Scientist: The target is the secretion system C-terminal sorting domain-containing protein from Flavobacteriia.

Target sequence: MFESTVGSTLATNDFNTPEMGISFYPNPIQKDLNLQSTAIELSKNVTYYISDTTGKIVKKGNVKNKTIDVENLNSGVYFIHLNIDGKKQNFKFIKN

Starting nanobody, numbered sequentially along the chain: QVQLVESGGGLVQAGGSLRLSCTASGYTSGIGIMAWYRQAPGKERELVAAIDRGGDTDYADSVKGRFTISRDNTKNTVSLQMDSLKPEDTAVYYCNANRFLRPSLKMYDFWGQGTQVTVSS

Modelled complex:
Amino acid sequence: MFESTVGSTLATNDFNTPEMGISFYPNPIQKDLNLQSTAIELSKNVTYYISDTTGKIVKKGNVKNKTIDVENLNSGVYFIHLNIDGKKQNFKFIKN
Amino acid sequence: QVQLVESGGGLVQAGGSLRLSCTASGYTSGIGIMAWYRQAPGKERELVAAIDRGGDTDYADSVKGRFTISRDNTKNTVSLQMDSLKPEDTAVYYCNANRFLRPSLKMYDFWGQGTQVTVSS
């Protein structure tokens, strides 16, 4: 379920420009990254990892109660990599 | 562009082992995270394992203790050692890589075509 070109698929995520009706708030984030969806199936199978701008994994887990606690991240720009019902969704966010 | 080529899939009996490999080529500067995803028949694609350049990893619960992800940063190769294979591990396994661009602060995903793993009972 990626773009069907042979070899590689290029995907770029801007702030709050999600595919599949998935978005997050607030941005910038102080403590909690909150997911919301027009598709009601933000199911128990939502997993994530967060990377910094160098590609280092800084946090990972399963989403509980549609939230991800990012309070302990240093201020900066991050990318969240979500697996939601078999689809990879990536968002850039700013931590204050 | 980045091209990802997987190898190492095949047919194996339950309890057996396979090692998958994926090599990135092309514009590989900035590849930070490499990962394996899988999609079983009738199921949604799921993350299997991810690894960053520093060697920090993330594993799906269903494979912890049985699968090991590793990478060679000089060859831009990621491998997945799969031990104690079960019929439930039968899937197409996809290589994924993230390329990070600075100062634009953009990230790009790349996907391989996938390699079939079949575990017979």

Colleague: Every structure here, and every gain, loss or tie, is computed rather than measured.

Scientist: In the first round, is the binder's p.Tyr108Arg variant an improvement over the starting design?

Colleague: No, it's predicted to be a step backward. Tyr108, in CDR3, rests against the target's Leu10 and Thr12, whereas arginine only grazes target Asp14. The binder also loses hydrogen bonds to target Tyr49 and Asn83, and a new salt bridge from its Asp58 to target Lys60 apparently can't compensate. The starting design remains the parent, our best so far.

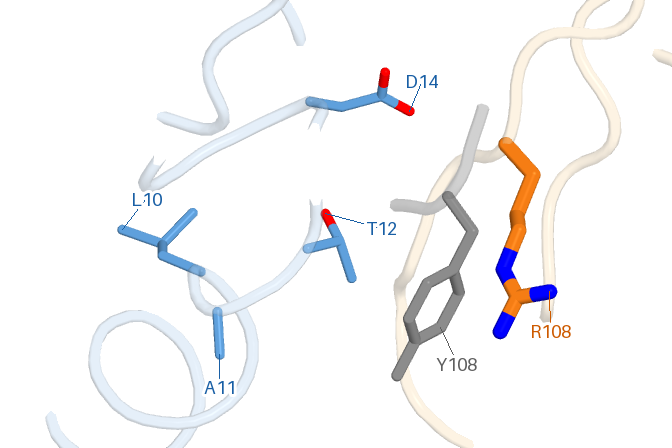
p.Tyr108Arg near target Leu10, Thr12 and Asp14, with the old side chain gray, the new one orange and target residues blue. Here and below, any dashes link polar atoms that lie close in one sampled model; the discussion ignores those that don't recur across predictions.

Scientist: Claim: p.Asp109Tyr makes a better binder than the parent. Agree or disagree?

Colleague: Disagree; predicted binding is far worse. Asp109, in CDR3, forms a salt bridge with target Lys88 and a hydrogen bond with target Asn90. Tyrosine is bulky and uncharged, so it can't reproduce that ion pair. That is a likely cause, though the variant has no reliable pose to inspect.

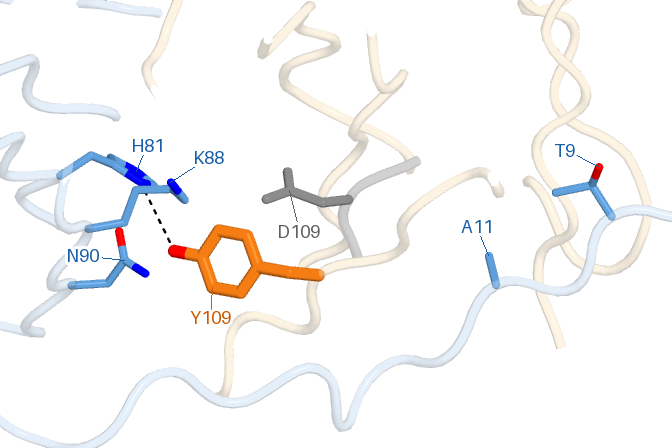
p.Asp109Tyr near target His81, Lys88 and Asn90.

Scientist: Predict the effect of p.Tyr108Gly on complex formation.

Colleague: It's predicted to be disfavoured. Glycine removes the ring that lies against target Leu10 and Thr12 and makes the backbone more flexible. Either could cost something, but the modelled placement is too uncertain to say which.

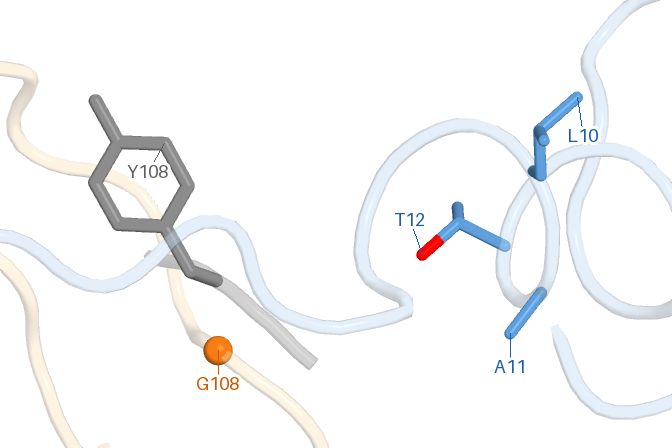
p.Tyr108Gly beside target Leu10, Ala11 and Thr12.

Scientist: Would p.Ile33Arg/p.Phe100Pro/p.Asp109Glu outcompete the parent for the target?

Colleague: No, it's expected to lose by a wide margin. In the parent, CDR1's Ile33 nestles against target Tyr49, Gly55 and Ile57, and CDR3's Phe100 against target Gly55 and Phe79. The mutations put a charge at one greasy contact, remove the aromatic ring from the other and lengthen the acid facing target Lys88. No dependable pose emerges, and the blame can't be divided.

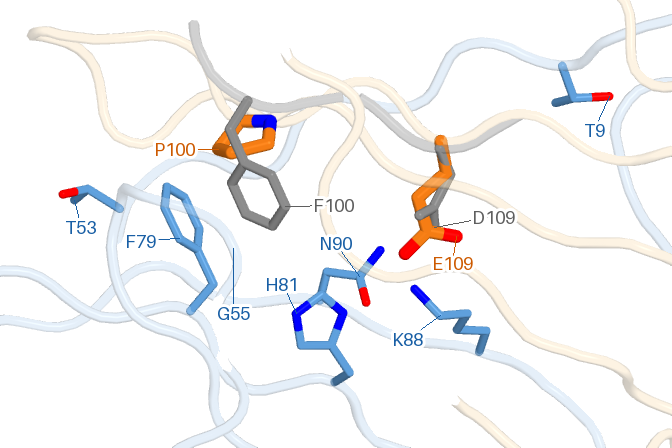
p.Phe100Pro and p.Asp109Glu laid onto the parent's pose, near target Gly55, Phe79, Lys88 and Asn90.

Scientist: Tell me if p.Asp52Leu/p.Phe100Trp/p.Ser104Trp compromises binding.

Colleague: Yes, severely, according to the prediction. The binder's Asp52, in CDR2, touches target Lys56 and hydrogen-bonds to the backbone of target Ile57, a bond leucine's side chain can't make. The tryptophans add bulk to CDR3, where Ser104 only skims target Lys92. Lost bonding or crowding could be responsible, but the complex isn't modelled well enough to tell.

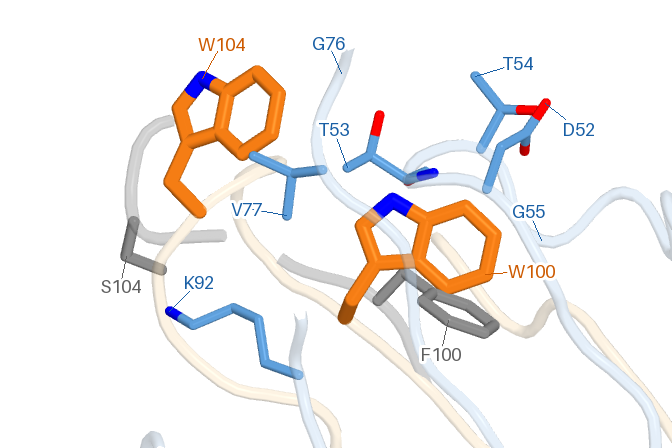
p.Phe100Trp and p.Ser104Trp laid onto the parent's pose, near target Thr53, Gly55, Val77 and Lys92.

Scientist: Weaker or stronger: the binder with p.Gly32Ala?

Colleague: Weaker, as modelled. This CDR1 position only brushes target Gly55 with either residue. Yet the pose moves: the binder's neighbouring Ile33 loses Gly55, while its Phe100 picks up target Thr53. Perhaps the loop needs glycine's small size or backbone freedom.

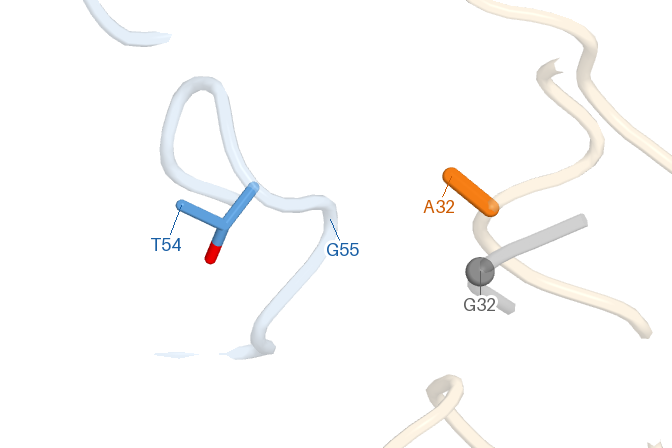
p.Gly32Ala beside target Thr54 and Gly55.

Scientist: Is p.Ser104Asp/p.Met107Leu/p.Phe110Leu an improvement over the parent?

Colleague: No, the prediction is a step backward. Within CDR3, Leu107 keeps methionine's contacts with target Phe79, His81 and Asn90, but Asp104 finds no steady partner, and Leu110 hardly reaches the target's Leu10, which Phe110 lies against. Packing with target Tyr49, Thr53 and Gly55 is also reshuffled. A looser fit may explain it, though no single mutation is isolated.

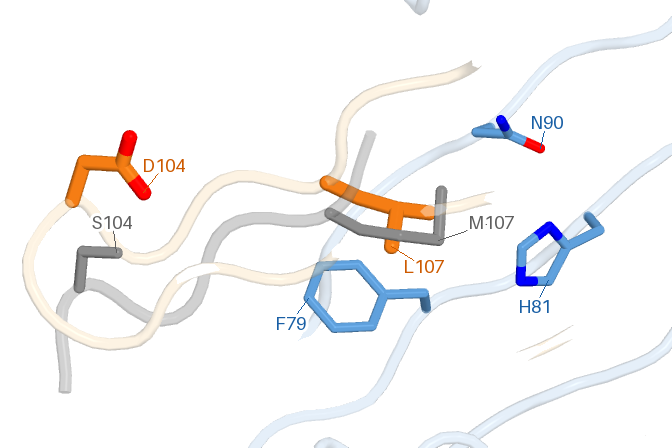
p.Met107Leu and p.Ser104Asp, with target Phe79, His81 and Asn90.

Scientist: Claim: p.Asp109Asn binds better than the parent. Agree or disagree?

Colleague: Disagree; it's computed to bind far worse, with no trustworthy pose. Asparagine is nearly aspartate's size and can still hydrogen-bond, but it lacks the charge. Together with the tyrosine result, this suggests the salt bridge to target Lys88 is central.

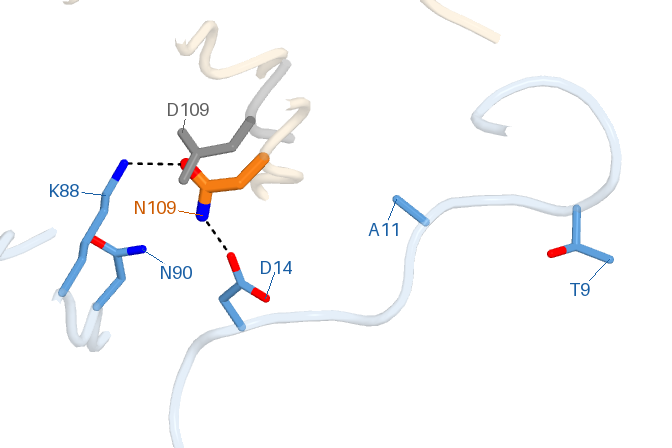
p.Asp109Asn near target Lys88 and Asn90.

Scientist: What do you predict for complex formation with p.Arg102Asn/p.Tyr108Trp/p.Phe110Val?

Colleague: It should be disfavoured. In the parent's CDR3, Arg102 lightly touches target Thr53 and Thr54, while Tyr108 and Phe110 both meet target Leu10. Enlarging one ring and removing the other might spoil that packing, but the variant's position is unresolved and the three effects can't be separated.

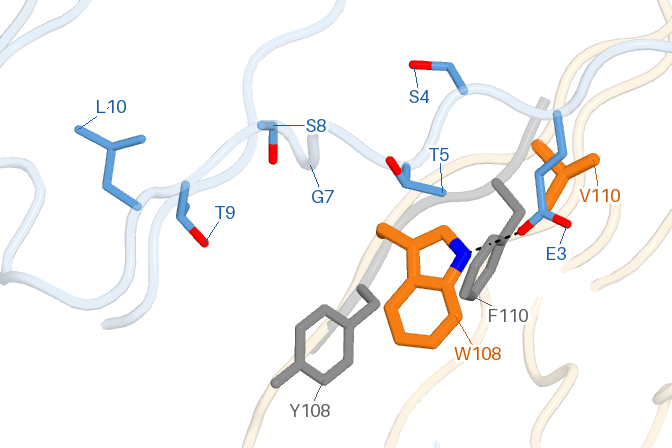
p.Tyr108Trp and p.Phe110Val near the target's N-terminal stretch, including Thr9 and Leu10.

Scientist: Would p.Arg102Lys outcompete the parent?

Colleague: No, it's predicted to lose. Lysine keeps the positive charge and a faint contact with target Thr53. Elsewhere, binder Asn98 loses its hydrogen bond to target Tyr49, binder Leu105 leaves Thr53, and binder Phe100 trades target Gly55 for Thr53. The cost may be indirect, through how CDR3 settles.

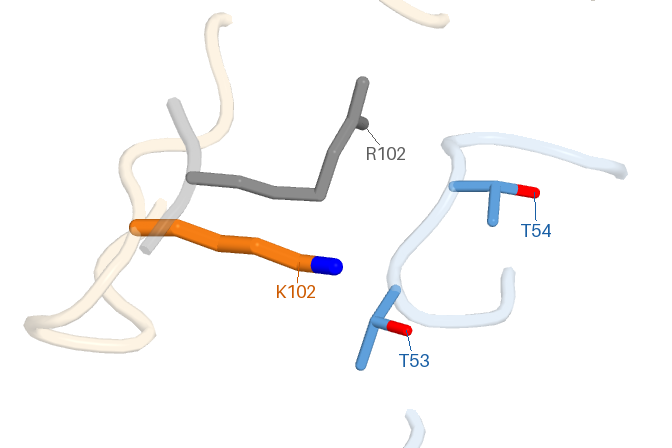
p.Arg102Lys beside target Thr53 and Thr54.

Scientist: Does p.Gly32Pro compromise binding?

Colleague: Yes, predicted binding drops sharply, and no convincing pose remains. Proline restricts the backbone much more than alanine does. Since glycine scarcely touches target Gly55, both results hint that its value lies in the shape it allows CDR1 to take.

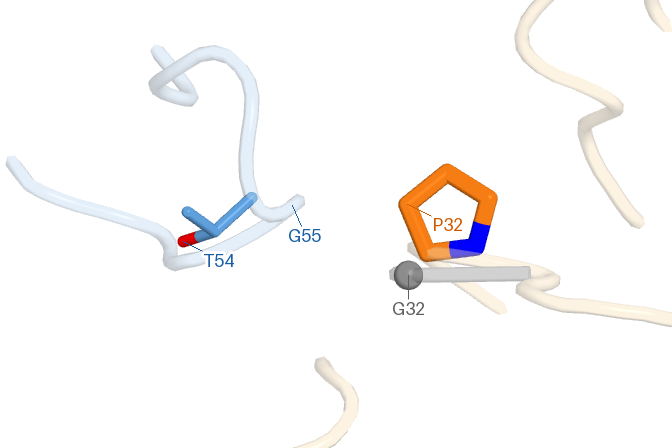
p.Gly32Pro beside target Thr54 and Gly55.

Scientist: Weaker or stronger with p.Leu105Gln?

Colleague: Stronger in the prediction, so this becomes the parent. Glutamine keeps this CDR3 position's packing against target Thr53 and Val77 and its backbone hydrogen bond to target Lys92. The differences lie elsewhere: binder Asn96 and Asn98 now hydrogen-bond to target Lys88, Asn98 gives up target Tyr49, and binder Arg102 settles against target Thr54. The polar side chain may let the loop sit better, but its own contacts don't explain the gain.

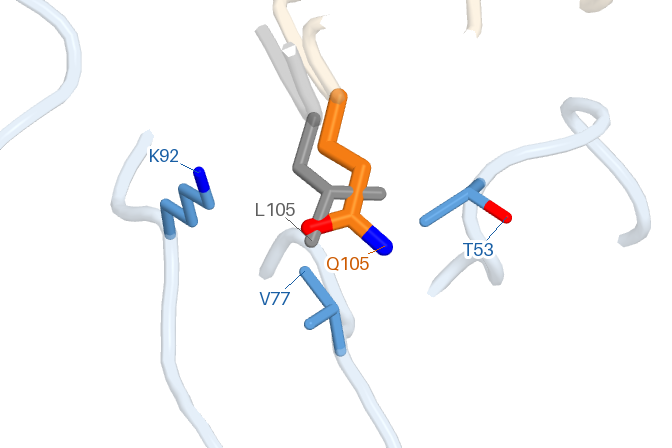
p.Leu105Gln with target Thr53, Val77 and Lys92.

Scientist: Is adding p.Asn98Glu an improvement over that parent?

Colleague: Yes, a predicted improvement, and it's carried forward. In CDR3, Asn98's hydrogen bond to target Lys88 gives way to a salt bridge. Glutamate also lies against target Tyr49 and hydrogen-bonds to both it and target His81. Its extra reach and charge seem to satisfy three partners at once, outweighing the contact that binder Met107 loses with His81.

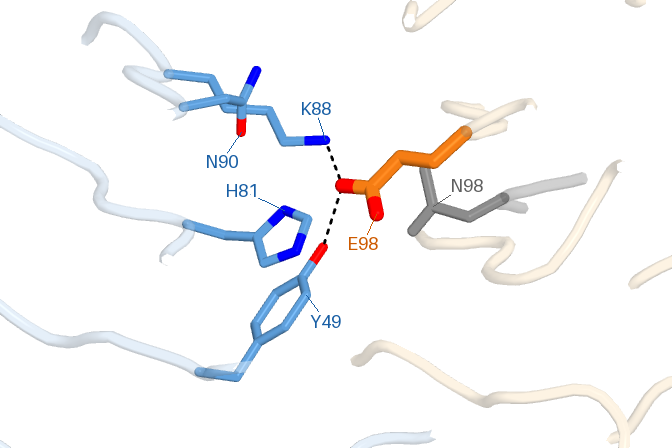
p.Asn98Glu among target Tyr49, His81, Lys88 and Asn90.

Scientist: Claim: p.Arg102Asn/p.Ser104Glu/p.Tyr108Gln binds better than the parent. Agree or disagree?

Colleague: Agree, it's modelled to bind better, and all three mutations join the parent. The pose shifts, and Asn102 hydrogen-bonds to the backbone of target Thr53, replacing arginine's packing against target Thr54. Glu104, like serine, only skims target Lys92. Gln108 has no steady contact, but by now Tyr108 only grazes target Thr12, so there may be little to lose. The new bond is a tempting explanation, yet Asn102 also appears in an earlier losing combination, so credit belongs to the set.

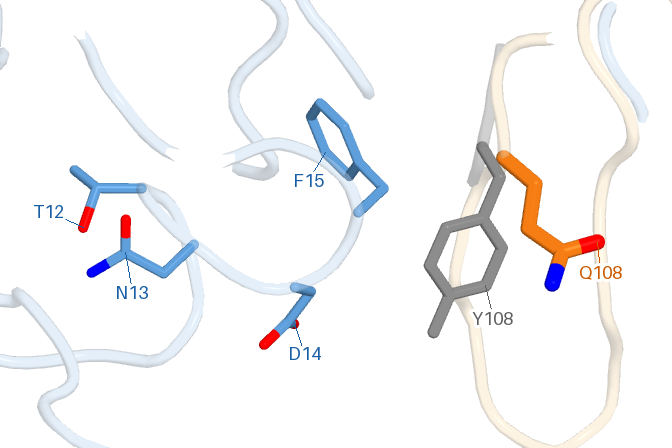
p.Tyr108Gln near target Thr12, Asn13, Asp14 and Phe15.

Scientist: Predict what p.Asn102His does to complex formation.

Colleague: It's expected to be disfavoured. Histidine leans against target Thr53 and Thr54 but lacks asparagine's bond to the Thr53 backbone, and binder Gln105 loses its backbone bond to target Lys92. In this parent, a small hydrogen-bonding side chain seems to suit the target's loop better than a ring.

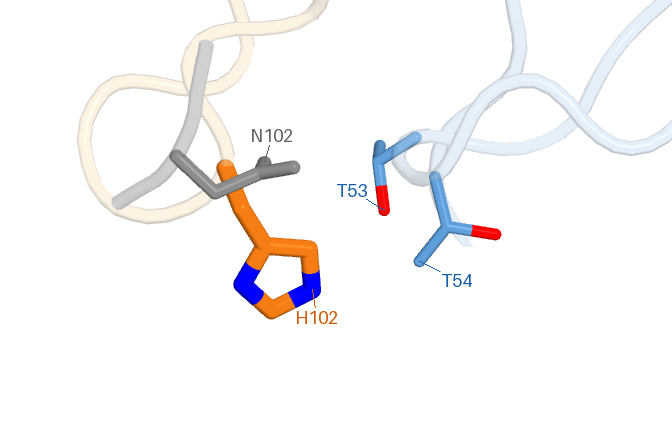
p.Asn102His beside target Thr53 and Thr54.

Scientist: Would p.Ile51Met outcompete the parent?

Colleague: Plausibly not; the predictions make them evenly matched, so the parent stays. Ile51, in CDR2, makes only glancing contact with target Ile57, and methionine makes none consistently. The pose shifts, but this side chain appears to contribute little directly.

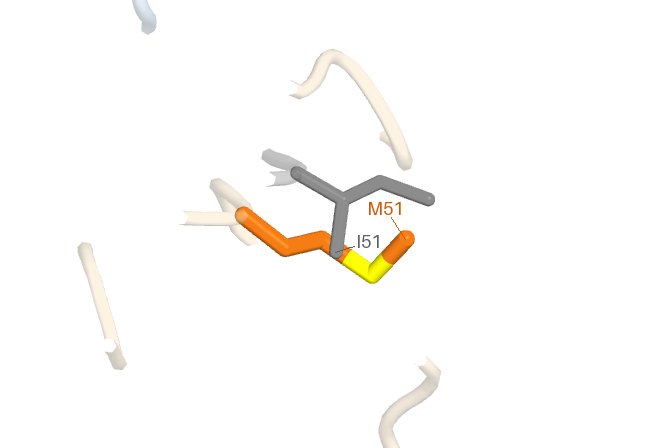
p.Ile51Met, with no target residue close enough to be drawn.

Scientist: Tell me whether p.Met107Phe compromises binding.

Colleague: Yes, the predicted loss is large. Phenylalanine keeps methionine's contacts with target Phe79 and Asn90 and even adds target Phe15 and His81. But the pose moves, and the binder loses two hydrogen bonds to the target's backbone, from Asn102 to Thr53 and from framework Glu44 to Gly86. The rigid ring may gain local contact at the expense of the overall fit.

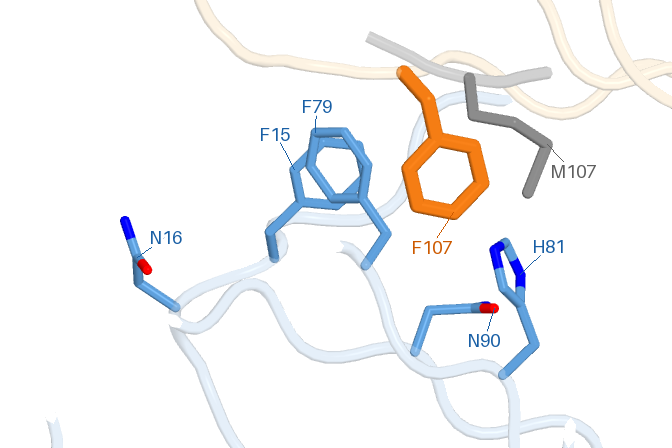
p.Met107Phe among target Phe15, Phe79, His81 and Asn90.

Scientist: Weaker or stronger: the binder with p.Asn96Glu?

Colleague: Predicted weaker. At the base of CDR3, Asn96's hydrogen bond to target Lys88 becomes a salt bridge. However, the binder's Glu98 and Asp109 already pair with that lysine, so a third acid may crowd like charges together. The pose also shifts, and binder Ile33 loses target Ile57.

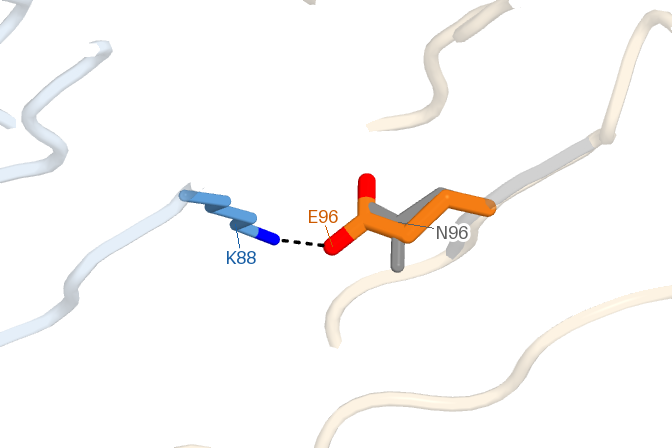
p.Asn96Glu beside target Lys88, with the parent laid onto the new pose.

Scientist: Which design is best overall?

Colleague: The one carrying p.Asn98Glu/p.Arg102Asn/p.Ser104Glu/p.Leu105Gln/p.Tyr108Gln. It's predicted to bind far better than the starting design, with moderate confidence in the modelled interface.

Final sequence: QVQLVESGGGLVQAGGSLRLSCTASGYTSGIGIMAWYRQAPGKERELVAAIDRGGDTDYADSVKGRFTISRDNTKNTVSLQMDSLKPEDTAVYYCNAERFLNPEQKMQDFWGQGTQVTVSS

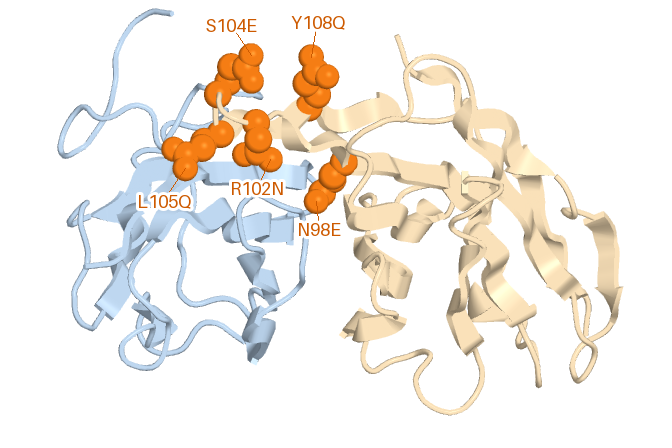
The whole final complex, with the target pale blue, the binder pale orange and side chains that differ from the start as orange spheres.

Scientist: So what does this target want from a binder?

Colleague: The predictions favour a polar network around target Lys88, built from the binder's Asp109, Glu98 and a neutral Asn96. Asp109 also bonds to target Asn90, and Glu98 to target Tyr49 and His81, while framework Tyr37 and Trp111 flank the lysine.

Beside that, they favour flexible, nonpolar Met107 against target Phe79, glutamine at binder position 105 against target Thr53 and Val77, and Asn102 bonding to the Thr53 backbone. The best design also keeps Ile33 against target Tyr49 and Ile57, Phe100 against target Phe79, and its Asp52 bonded to the Ile57 backbone, though those three are only changed in combinations.

On the binder, the predictions argue against neutralising Asp109, replacing Gly32 with a more constrained residue, putting a ring at 102 or 107, or adding a third acid at 96. An extra local contact seems worthwhile only when the rest of the interface stays in place.